# Design review: a minibinder against DMC1

The starting design is an 89-residue minibinder that rests three helices against meiotic recombination protein DMC1 from Dothideomycetes.

Target sequence: MTSPSASAAGGFFRPSVLSPPPSSSTATSALPHPRSKPLKTGGNKESAFIRYVDERIRQIQRRFAKRGTGGTVTGDVKGYDNFADASKEVDQLVDVVWVSGTPSLQIAYLISLALLINDFMAGFSPMPKALFRILDKLDHAFASLLQGRDTETGEELPGFEGGRTVNATEKVRIYSMVQNARIQVVDVMAKYDPLAHAEENETESEMTEVMDTDVDEEFGLDDMEGAWDMQVAKVYDRTVVELGDSIGMRTENPLNANASAS

Starting binder: SEDDIKEFFQIMSEIYLNAVEAANKGNKEDYLKSLKTLKEVFEALYKKYKSEGLSDDELKRIKRIFRYFLALFKRLKIILNNNDDDDDD

Structure prediction before any mutation:
């Protein structure tokens, strides 16, 4: 985490930057309406924003590090009690970052915040409702950035008017974070779902069954019957689709791409 | 290693995305081809990882990821079948 050294600017902590705007009555989005113009590179508002978000992330990291201490306060920081409390603070910071309307800041900080959520998945007992809510919000944000428009409202995002797109380096970073998240969700929900956990203990017979089963009927007893199966399947699916199109892995012959590359 | 797990997940994910496209177009043949590919690639990669000495825990994760993608294909099949009902004429 590389933070520029900058003096605090008092006005950036006021509600106009940090408060989400009211939702439109005709189209609603989980993300607040951003500034109409990106923050000026090198400007005082950008520097103050960076210092504020960096400090908030450090605070979240300290509270995460102190999780599970039974609520004991050492110094002035209390550890998070559970995933929902921690993810709520990340959710609030996602709104702040989104309101900035500044693509370079949005992309960089949302990746950092998404990685915190991935860490929270490993560090807390599962809370599926809270987990899928924040992951859906992040998916909405990243898919919108990759399109250059809010996928829920259709409105063009600030900073994309001049043909700016998410560049190749940024896409690689997003993809790495997304794949890490999806693997983590599979691991976490396997432990949460007793049926999936029971099947985890089967080895050779599970593999043989998959190889021998007809396609049309094979999924009955082997499917993951949790209340959350659909939500697990949807984790970052909009973002992955946007990335797949833009990285070209699927354009020529996707079924043969991995085999022919060898 | 963790790189092997990530590699496996990415390969399965790409095959799944092909199946999503097929299901969205109502192309049952391409969906079934993608499902066959998923199973064949899993078998080949699982044998490769086992011969390379991945731990029992790593191989269990490989199987769990494969079952996750099978569940994803099952959901696509439900979608594909519903689209066939809309093509009734």
């Amino acid at each position: 985490m590389t933070s520029p050294s900058a003096s605090a600017a008092g006005g950036f902590f006021r509600p106009s930057v940090l408060s989400p705007p009211p939702s439109s009555s005709t189209a609603t989005s989980a993300l607040p309406h951003p500034r109409s113009k990106p923050l000026k590179t090198g400007g005082n508002k950008e520097s103050a924003f960076i210092r504020y978000v960096d400090e908030r992330i450090r605070q979240i990291q300290r509270r995460f590090a102190k999780r599970g201490t039974g609520g004991t306060v050492t110094g002035d920081v209390k550890g998070y009690d559970n995933f929902a409390d921690a993810s709520k603070e990340v959710d609030q910071l996602v709104d702040v970052v989104w309101v900035s309307g500044t693509p370079s800041l949005q992309i960089a900080y949302l990746i950092s915040l998404a990685l915190l959520i991935n860490d929270f998945m490993a560090g807390f007992s599962p809370m599926p409702k809270a987990l899928f809510r924040i992951l859906d919000k992040l998916d909405h944000a990243f898919a919108s950035l990759l399109q250059g428009r809010d996928t829920e409202t259709g409105e063009e995002l600030p900073g994309f008017e001049g043909g700016r797109t998410v560049n190749a380096t940024e896409k690689v970073r997003i993809y790495s974070m997304v794949q890490n998240a999806r693997i983590q969700v599979v691991d976490v929900m396997a432990k949460y779902d007793p049926l999936a956990h029971a099947e985890e203990n089967e080895t050779e017979s599970e593999m043989t069954e998959v190889m021998d089963t007809d396609v049309d009927e094979e999924f009955g007893l082997d499917d993951m019957e949790g209340a959350w199966d659909m939500q697990v399947a949807k984790v970052y699916d909009r973002t992955v689709v946007e990335l797949g199109d833009s990285i070209g892995m699927r354009t020529e012959n996707p079924l043969n791409a991995n085999a022919s590359a060898s | 290693s963790e790189d092997d797990i990530k590699e496996f997940f990415q390969i399965m994910s790409e095959i799944y995305l092909n199946a999503v496209e097929a299901a969205n177009k109502g192309n049952k043949e391409d969906y079934l081809k993608s499902l066959k590919t998923l199973k064949e690639v899993f078998e080949a990669l699982y044998k490769k990882y086992k011969s390379e000495g991945l731990s029992d825990d790593e191989l269990k994760r490989i199987k769990r990821i494969f079952r996750y993608f099978l569940a994803l294909f099952k959901r696509l099949k439900i979608i594909l079948n519903n689209n066939d009902d809309d093509d009734d004429d």

On binder helix 1, F9 lies against target Q179, R182 and I183. Helix 2 covers target M207 and M211. Helix 3 forms salt bridges with target D187, E199, E200 and E206 and reaches target V232 and A233.

All structures and binding outcomes here are computed, not measured. Each step mutates the template, the best design so far, and is compared with it. Mutations always refer to the binder.

## Step 1: F42→L

After F42→L, the binder is predicted to hold the target more tightly, and becomes the template. Leucine keeps this helix 2 position against target M207, so an aromatic ring seems unnecessary. Binder Y16 gains a hydrogen bond to target D237, and binder L17 trades target R250 for G244, so the benefit may be indirect.

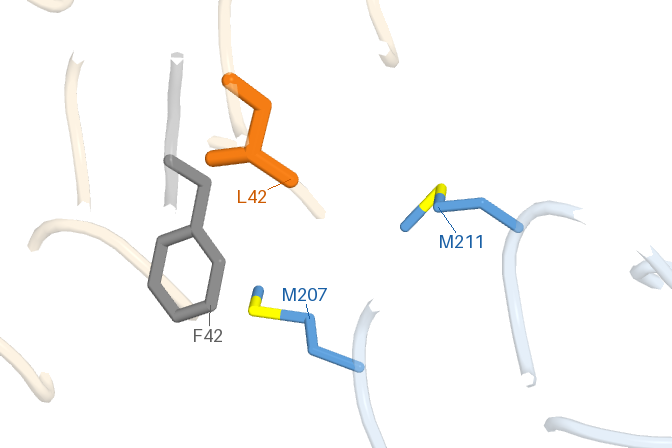
F42→L beside target M207 and M211, with the old side chain gray, the new one orange and target residues blue. Dashes in these pictures mark polar contacts in a single prediction; the description keeps to bonds found in a majority of the models.

## Step 2: K47→E/R64→N

The K47→E/R64→N variant is a keeper, with better predicted binding. Position 47 has no steady target contact before or after. On helix 3, arginine rests on target A190, while asparagine only grazes V186 and A190. Binder L17 also leaves target G244. These contacts do not explain the gain.

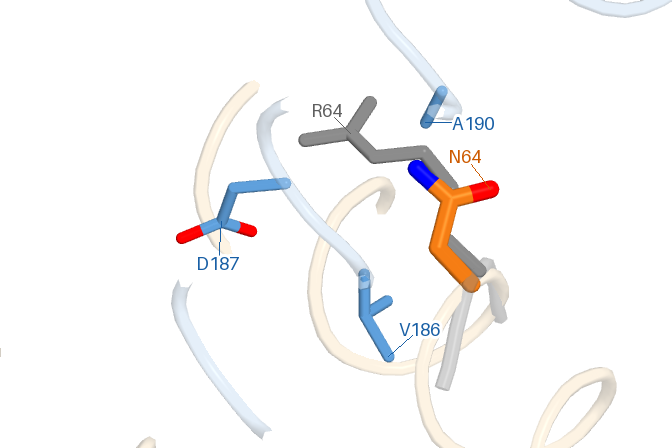
R64→N near target V186, D187 and A190.

## Step 3: E14→I/R75→Q

E14→I/R75→Q is predicted to reduce affinity, and the template stands. On helix 1, E14 lies along target M249, R250 and T251, hydrogen-bonding to the R250 backbone. Isoleucine cannot make that bond and meets target P254 in a shifted pose. On helix 3, neutral glutamine gives up the salt bridge R75 makes with target D237 in the template. Either loss could matter.

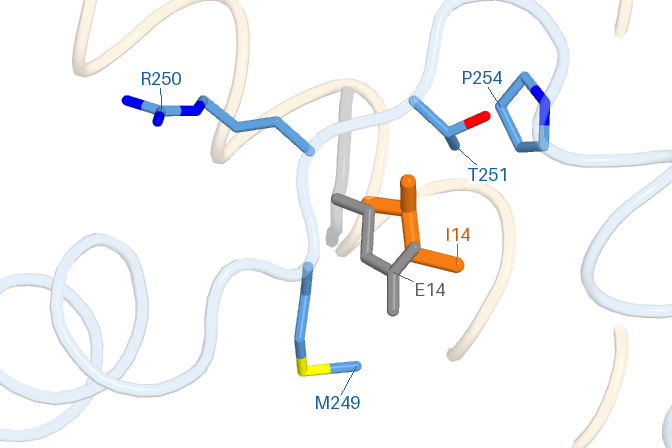
E14→I with target M249, R250, T251 and P254.

## Step 4: L32→M/F73→R/R75→L

With L32→M/F73→R/R75→L, the modeled binder appears to bind far less tightly and is discarded. No reliable placement emerges. Leucine cannot pair with target D237. L32 and F73 have no steady target contact in the template, so replacing them may instead disturb the binder's fold.

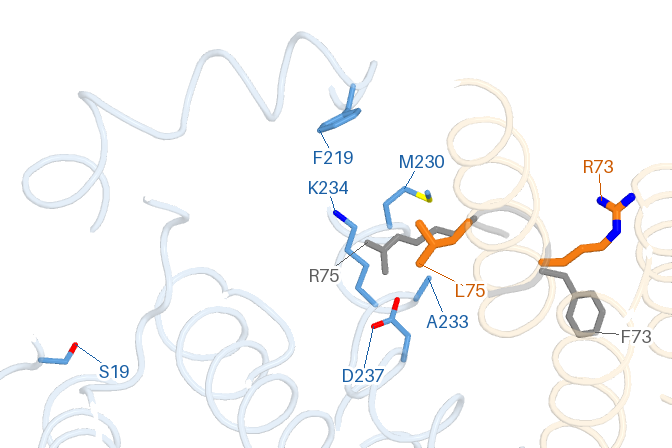
R75→L and F73→R with target F219, M230, A233, K234 and D237.

## Step 5: K63→E/F66→L

Predicted binding after K63→E/F66→L deteriorates, so both are dropped. These helix 3 positions lose their contacts with target M207 and V210, respectively. The pose shifts, and binder S13 loses its hydrogen bond to target Q179. Glutamate may be unwelcome beside this acidic target helix, and leucine may lack the ring's reach.

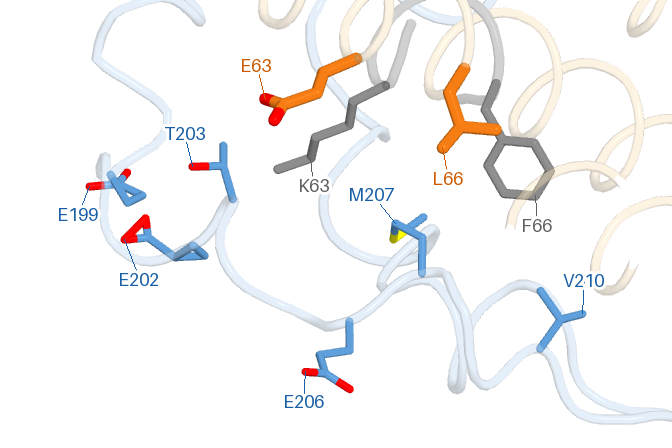
K63→E/F66→L with target E202, E206, M207 and V210.

## Step 6: E14→F/R75→M

After E14→F/R75→M, the binder is expected to hold on more loosely than the template, which stays. Phenylalanine finds no steady partner in place of the target's M249–T251 stretch. Methionine settles against target M230 and A233 but cannot bridge to D237. The pose moves, bringing binder R67 against target L221, and the new nonpolar contacts apparently do not compensate.

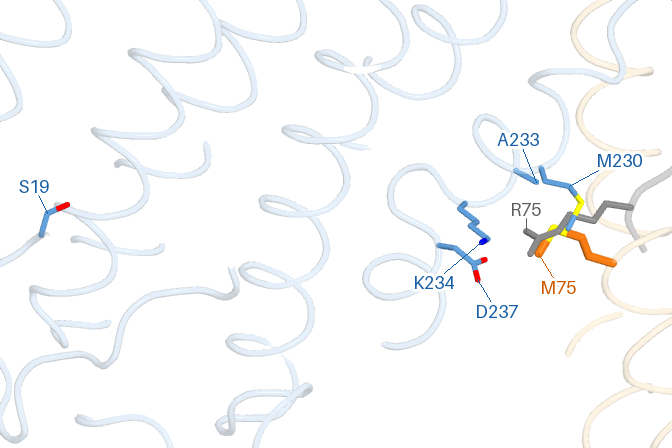
R75→M with target M230, A233, K234 and D237.

## Step 7: R75→I

The R75→I variant is set aside, with worse predicted binding. Isoleucine contacts target M230 and forfeits the D237 salt bridge, while binder K50 gains one with target E204. This isolated mutation suggests that arginine's charge and reach matter here.

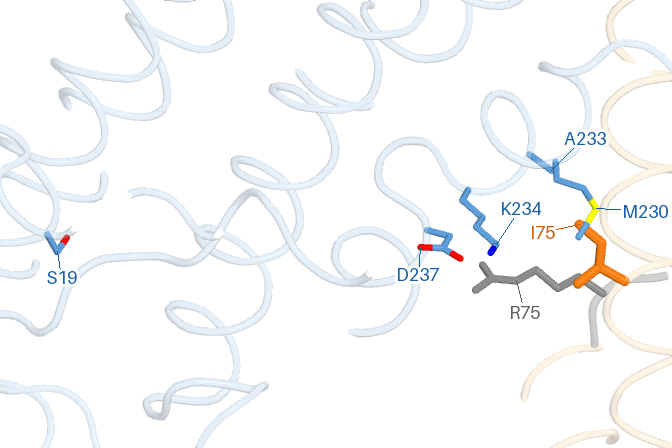
R75→I beside target M230, A233, K234 and D237.

## Step 8: I11→D/F69→Q

I11→D/F69→Q is predicted to reduce affinity sharply and is not kept. The complex has no dependable modeled arrangement. In the template, I11 on helix 1 makes no steady target contact, and F69 on helix 3 only brushes target R182. Making both polar may weaken the binder's hydrophobic core.

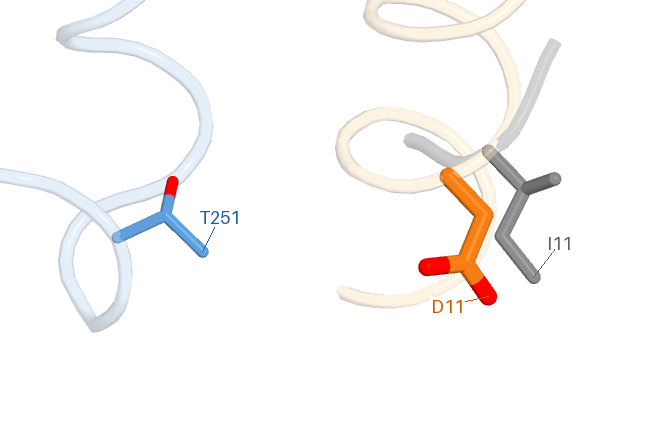
I11→D shown with target T251.

## Step 9: Y31→L/K63→M

With Y31→L/K63→M, the modeled binder appears to bind much less tightly, leaving the template in place. Its position on the target becomes uncertain. K63 lies against target M207 in the template, and methionine, like glutamate earlier, removes a positive charge near target glutamates. Y31 on helix 2 has no steady target contact but could support the fold.

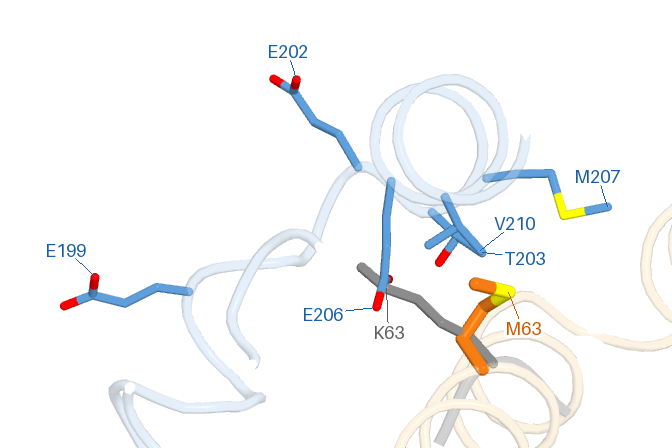
K63→M with target E199, E202, E206 and M207.

## Step 10: I5→P/E14→K

Predicted binding after I5→P/E14→K deteriorates greatly, and neither is carried forward. Proline skims target I183 as isoleucine does, but may distort helix 1. Lysine retains only target T251, losing M249 and the hydrogen bond to the R250 backbone. The pose shifts, and a salt bridge gained between binder K50 and target E204 does not rescue it.

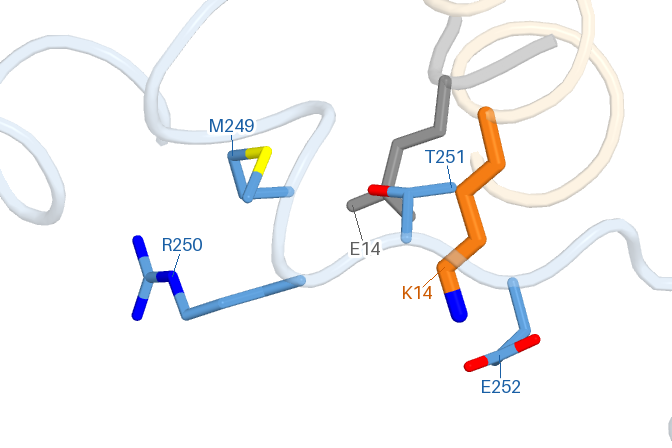
E14→K with target M249, R250, T251 and E252.

## Step 11: S13→T/E43→M/L70→I

After S13→T/E43→M/L70→I, the binder is predicted to grip far more tightly and becomes the template. Threonine keeps serine's hydrogen bond to target Q179 but not the one to R182. On helix 2, methionine nestles against target M211, which glutamate hardly reaches. Position 70 exchanges light contact with target V210 and F219 for light contact with L221. Binder Y16 now leans on target D237, while binder E14 stops resting on target R250. The nonpolar methionine pairing is a plausible contributor, but no mutation is tested alone.

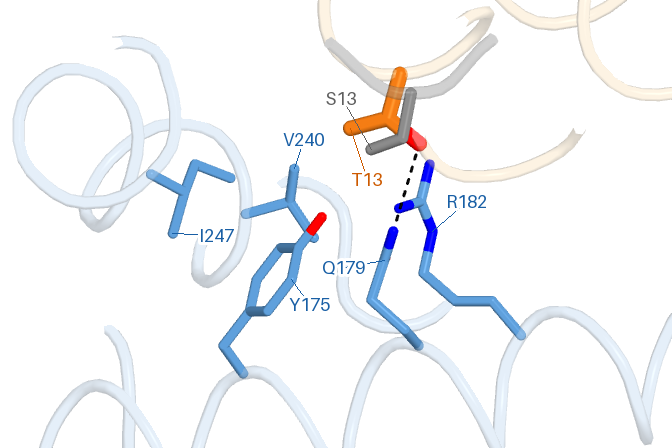
S13→T with target Y175, Q179 and R182.

## Step 12: R75→I

The R75→I variant, now on the new template, is dropped for weaker predicted binding. Arginine lies along target M230 and K234 and bridges to D237, whereas isoleucine reaches M224 and M230. The pose shifts, adding contacts from binder T13, K60 and K74 to target Q179, E200 and F219, respectively. Again, extra contact does not seem to replace the charge pair.

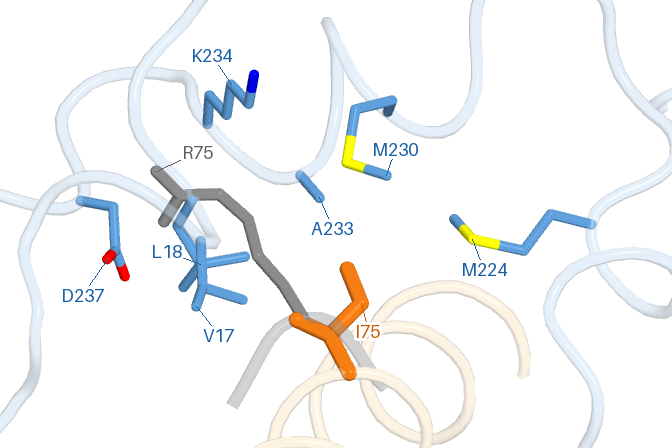
R75→I with target M224, M230, K234 and D237.

## Step 13: K74→R

K74→R is predicted to be about neutral for affinity, so the template keeps lysine. This helix 3 side chain moves from target L221 to F219. Binder N64 gains a hydrogen bond to target H197, while binder R75 slips off target K234. Either long, basic residue seems to suit this target loop.

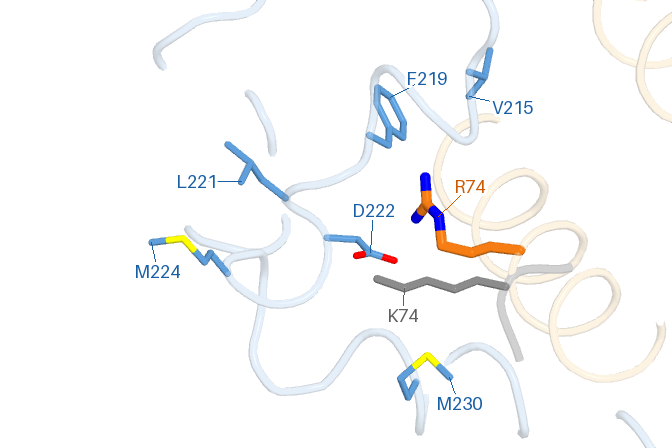
K74→R beside target F219, L221 and D222.

## Step 14: I5→K

With I5→K, the modeled binder appears to bind far less tightly, and isoleucine stays. A glancing contact with target I183 becomes one with D187, and binder R75 leaves target K234. Such small changes hardly explain the loss. Together with the proline variant, it suggests that I5 helps hold helix 1 in place.

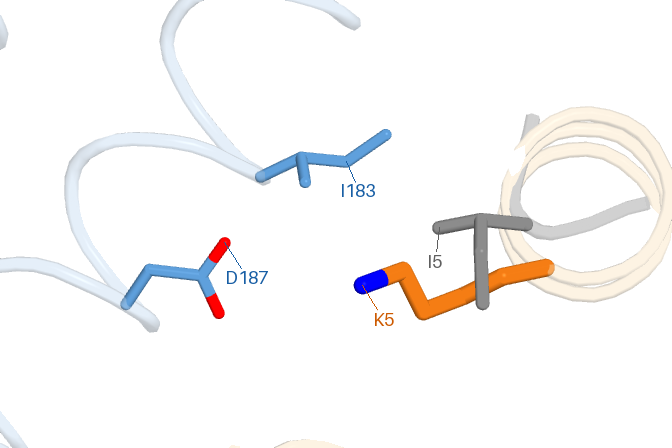
I5→K near target I183 and D187.

## Step 15: K48→Y/Y68→S/L72→R

Predicted binding after K48→Y/Y68→S/L72→R deteriorates markedly, and all are rejected. Y68 covers target R182, V186 and V232 and hydrogen-bonds to R182, but serine scarcely reaches the valines. R72 keeps leucine's contact with target A233, bonds to its backbone and bridges to D237, yet sits near the like-charged R182. Position 48 loses a faint contact with target N258. The pose shifts, and binder T13 loses its bond to target Q179. Lost ring coverage and charge repulsion are both plausible causes.

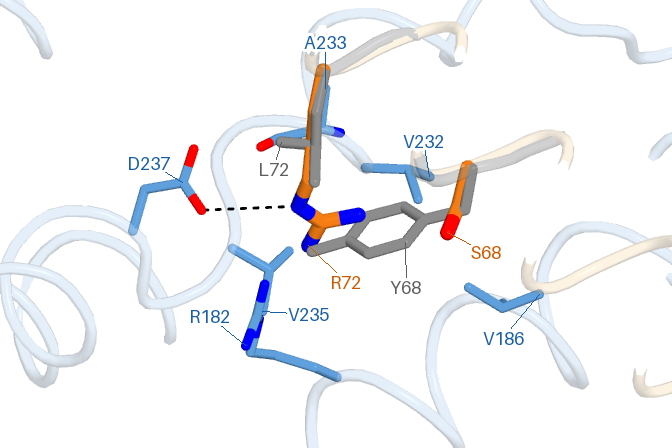
L72→R and Y68→S with target R182, V186, V232, A233 and D237, the old binder laid onto the new pose.

## Step 16: F9→I

After F9→I, the binder is predicted to hold on far more loosely, so phenylalanine remains. No trustworthy docked arrangement is found. The template's ring spans target Q179, R182 and I183, and a smaller, branched side chain probably cannot fill that space.

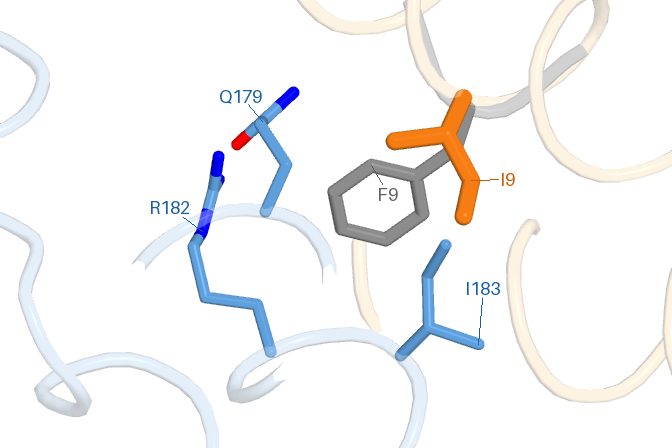
F9→I with target Q179, R182 and I183, the variant laid onto the earlier design's pose.

## Step 17: D57→E/Y68→F

The D57→E/Y68→F variant is a keeper, predicted to bind better than the template. Position 57 has no steady target contact either way. Phenylalanine gives up the hydrogen bond to target R182 but still covers R182, V186 and V232, and adds A233. Binder K39 also gains contact with target V210. The ring seems to matter more than the hydroxyl, though neither mutation is isolated.

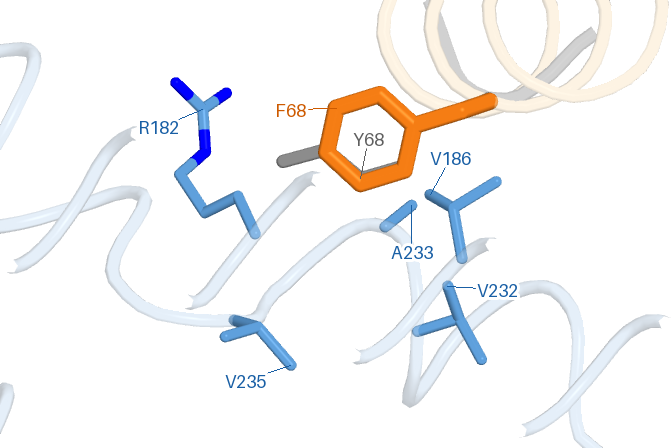
Y68→F with target R182, V186, V232 and A233.

## The best design

The best design carries S13→T/F42→L/E43→M/K47→E/D57→E/R64→N/Y68→F/L70→I. It is predicted to bind far better than the start, with a confidently modeled interface.

Final binder: SEDDIKEFFQIMTEIYLNAVEAANKGNKEDYLKSLKTLKEVLMALYEKYKSEGLSDEELKRIKNIFRFFIALFKRLKIILNNNDDDDDD

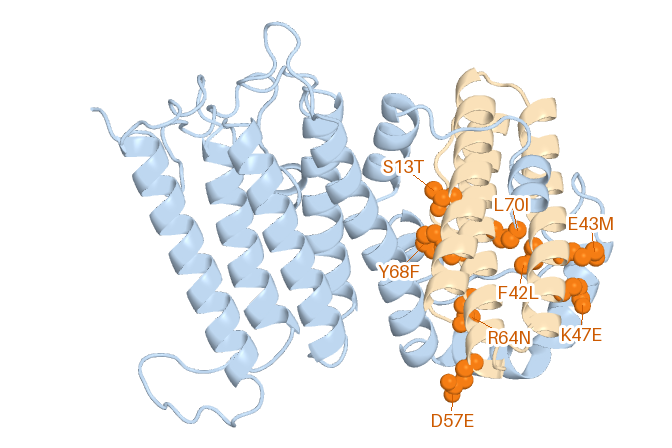
The final complex, target pale blue and binder pale orange, with side chains that differ from the start as orange spheres.

## What the predictions favor

Single mutations give the clearest guidance. The predictions favor phenylalanine at binder position 9 against target Q179, R182 and I183, and arginine at 75 for target D237. They also favor keeping isoleucine at 5 and choosing leucine at 42 against target M207. Position 74 accepts lysine or arginine.

Combined mutations suggest, less firmly, an aromatic ring at 68 over target V186 and V232, methionine at 43 against target M211, and a small hydrogen-bonding residue at 13 for target Q179. They also support keeping binder K63 near the target's glutamates and binder F66 against target V210. Binder E14 is a cautious hold, since it is never changed alone and is not among the final contacts.

The predictions argue against neutral residues at 75, shrinking the rings at 9 or 68, and placing arginine at 72 beside target R182. Avoid proline or lysine at 5, and be wary of polar replacements for binder I11, F69 and F73, which may support the fold despite having little target contact.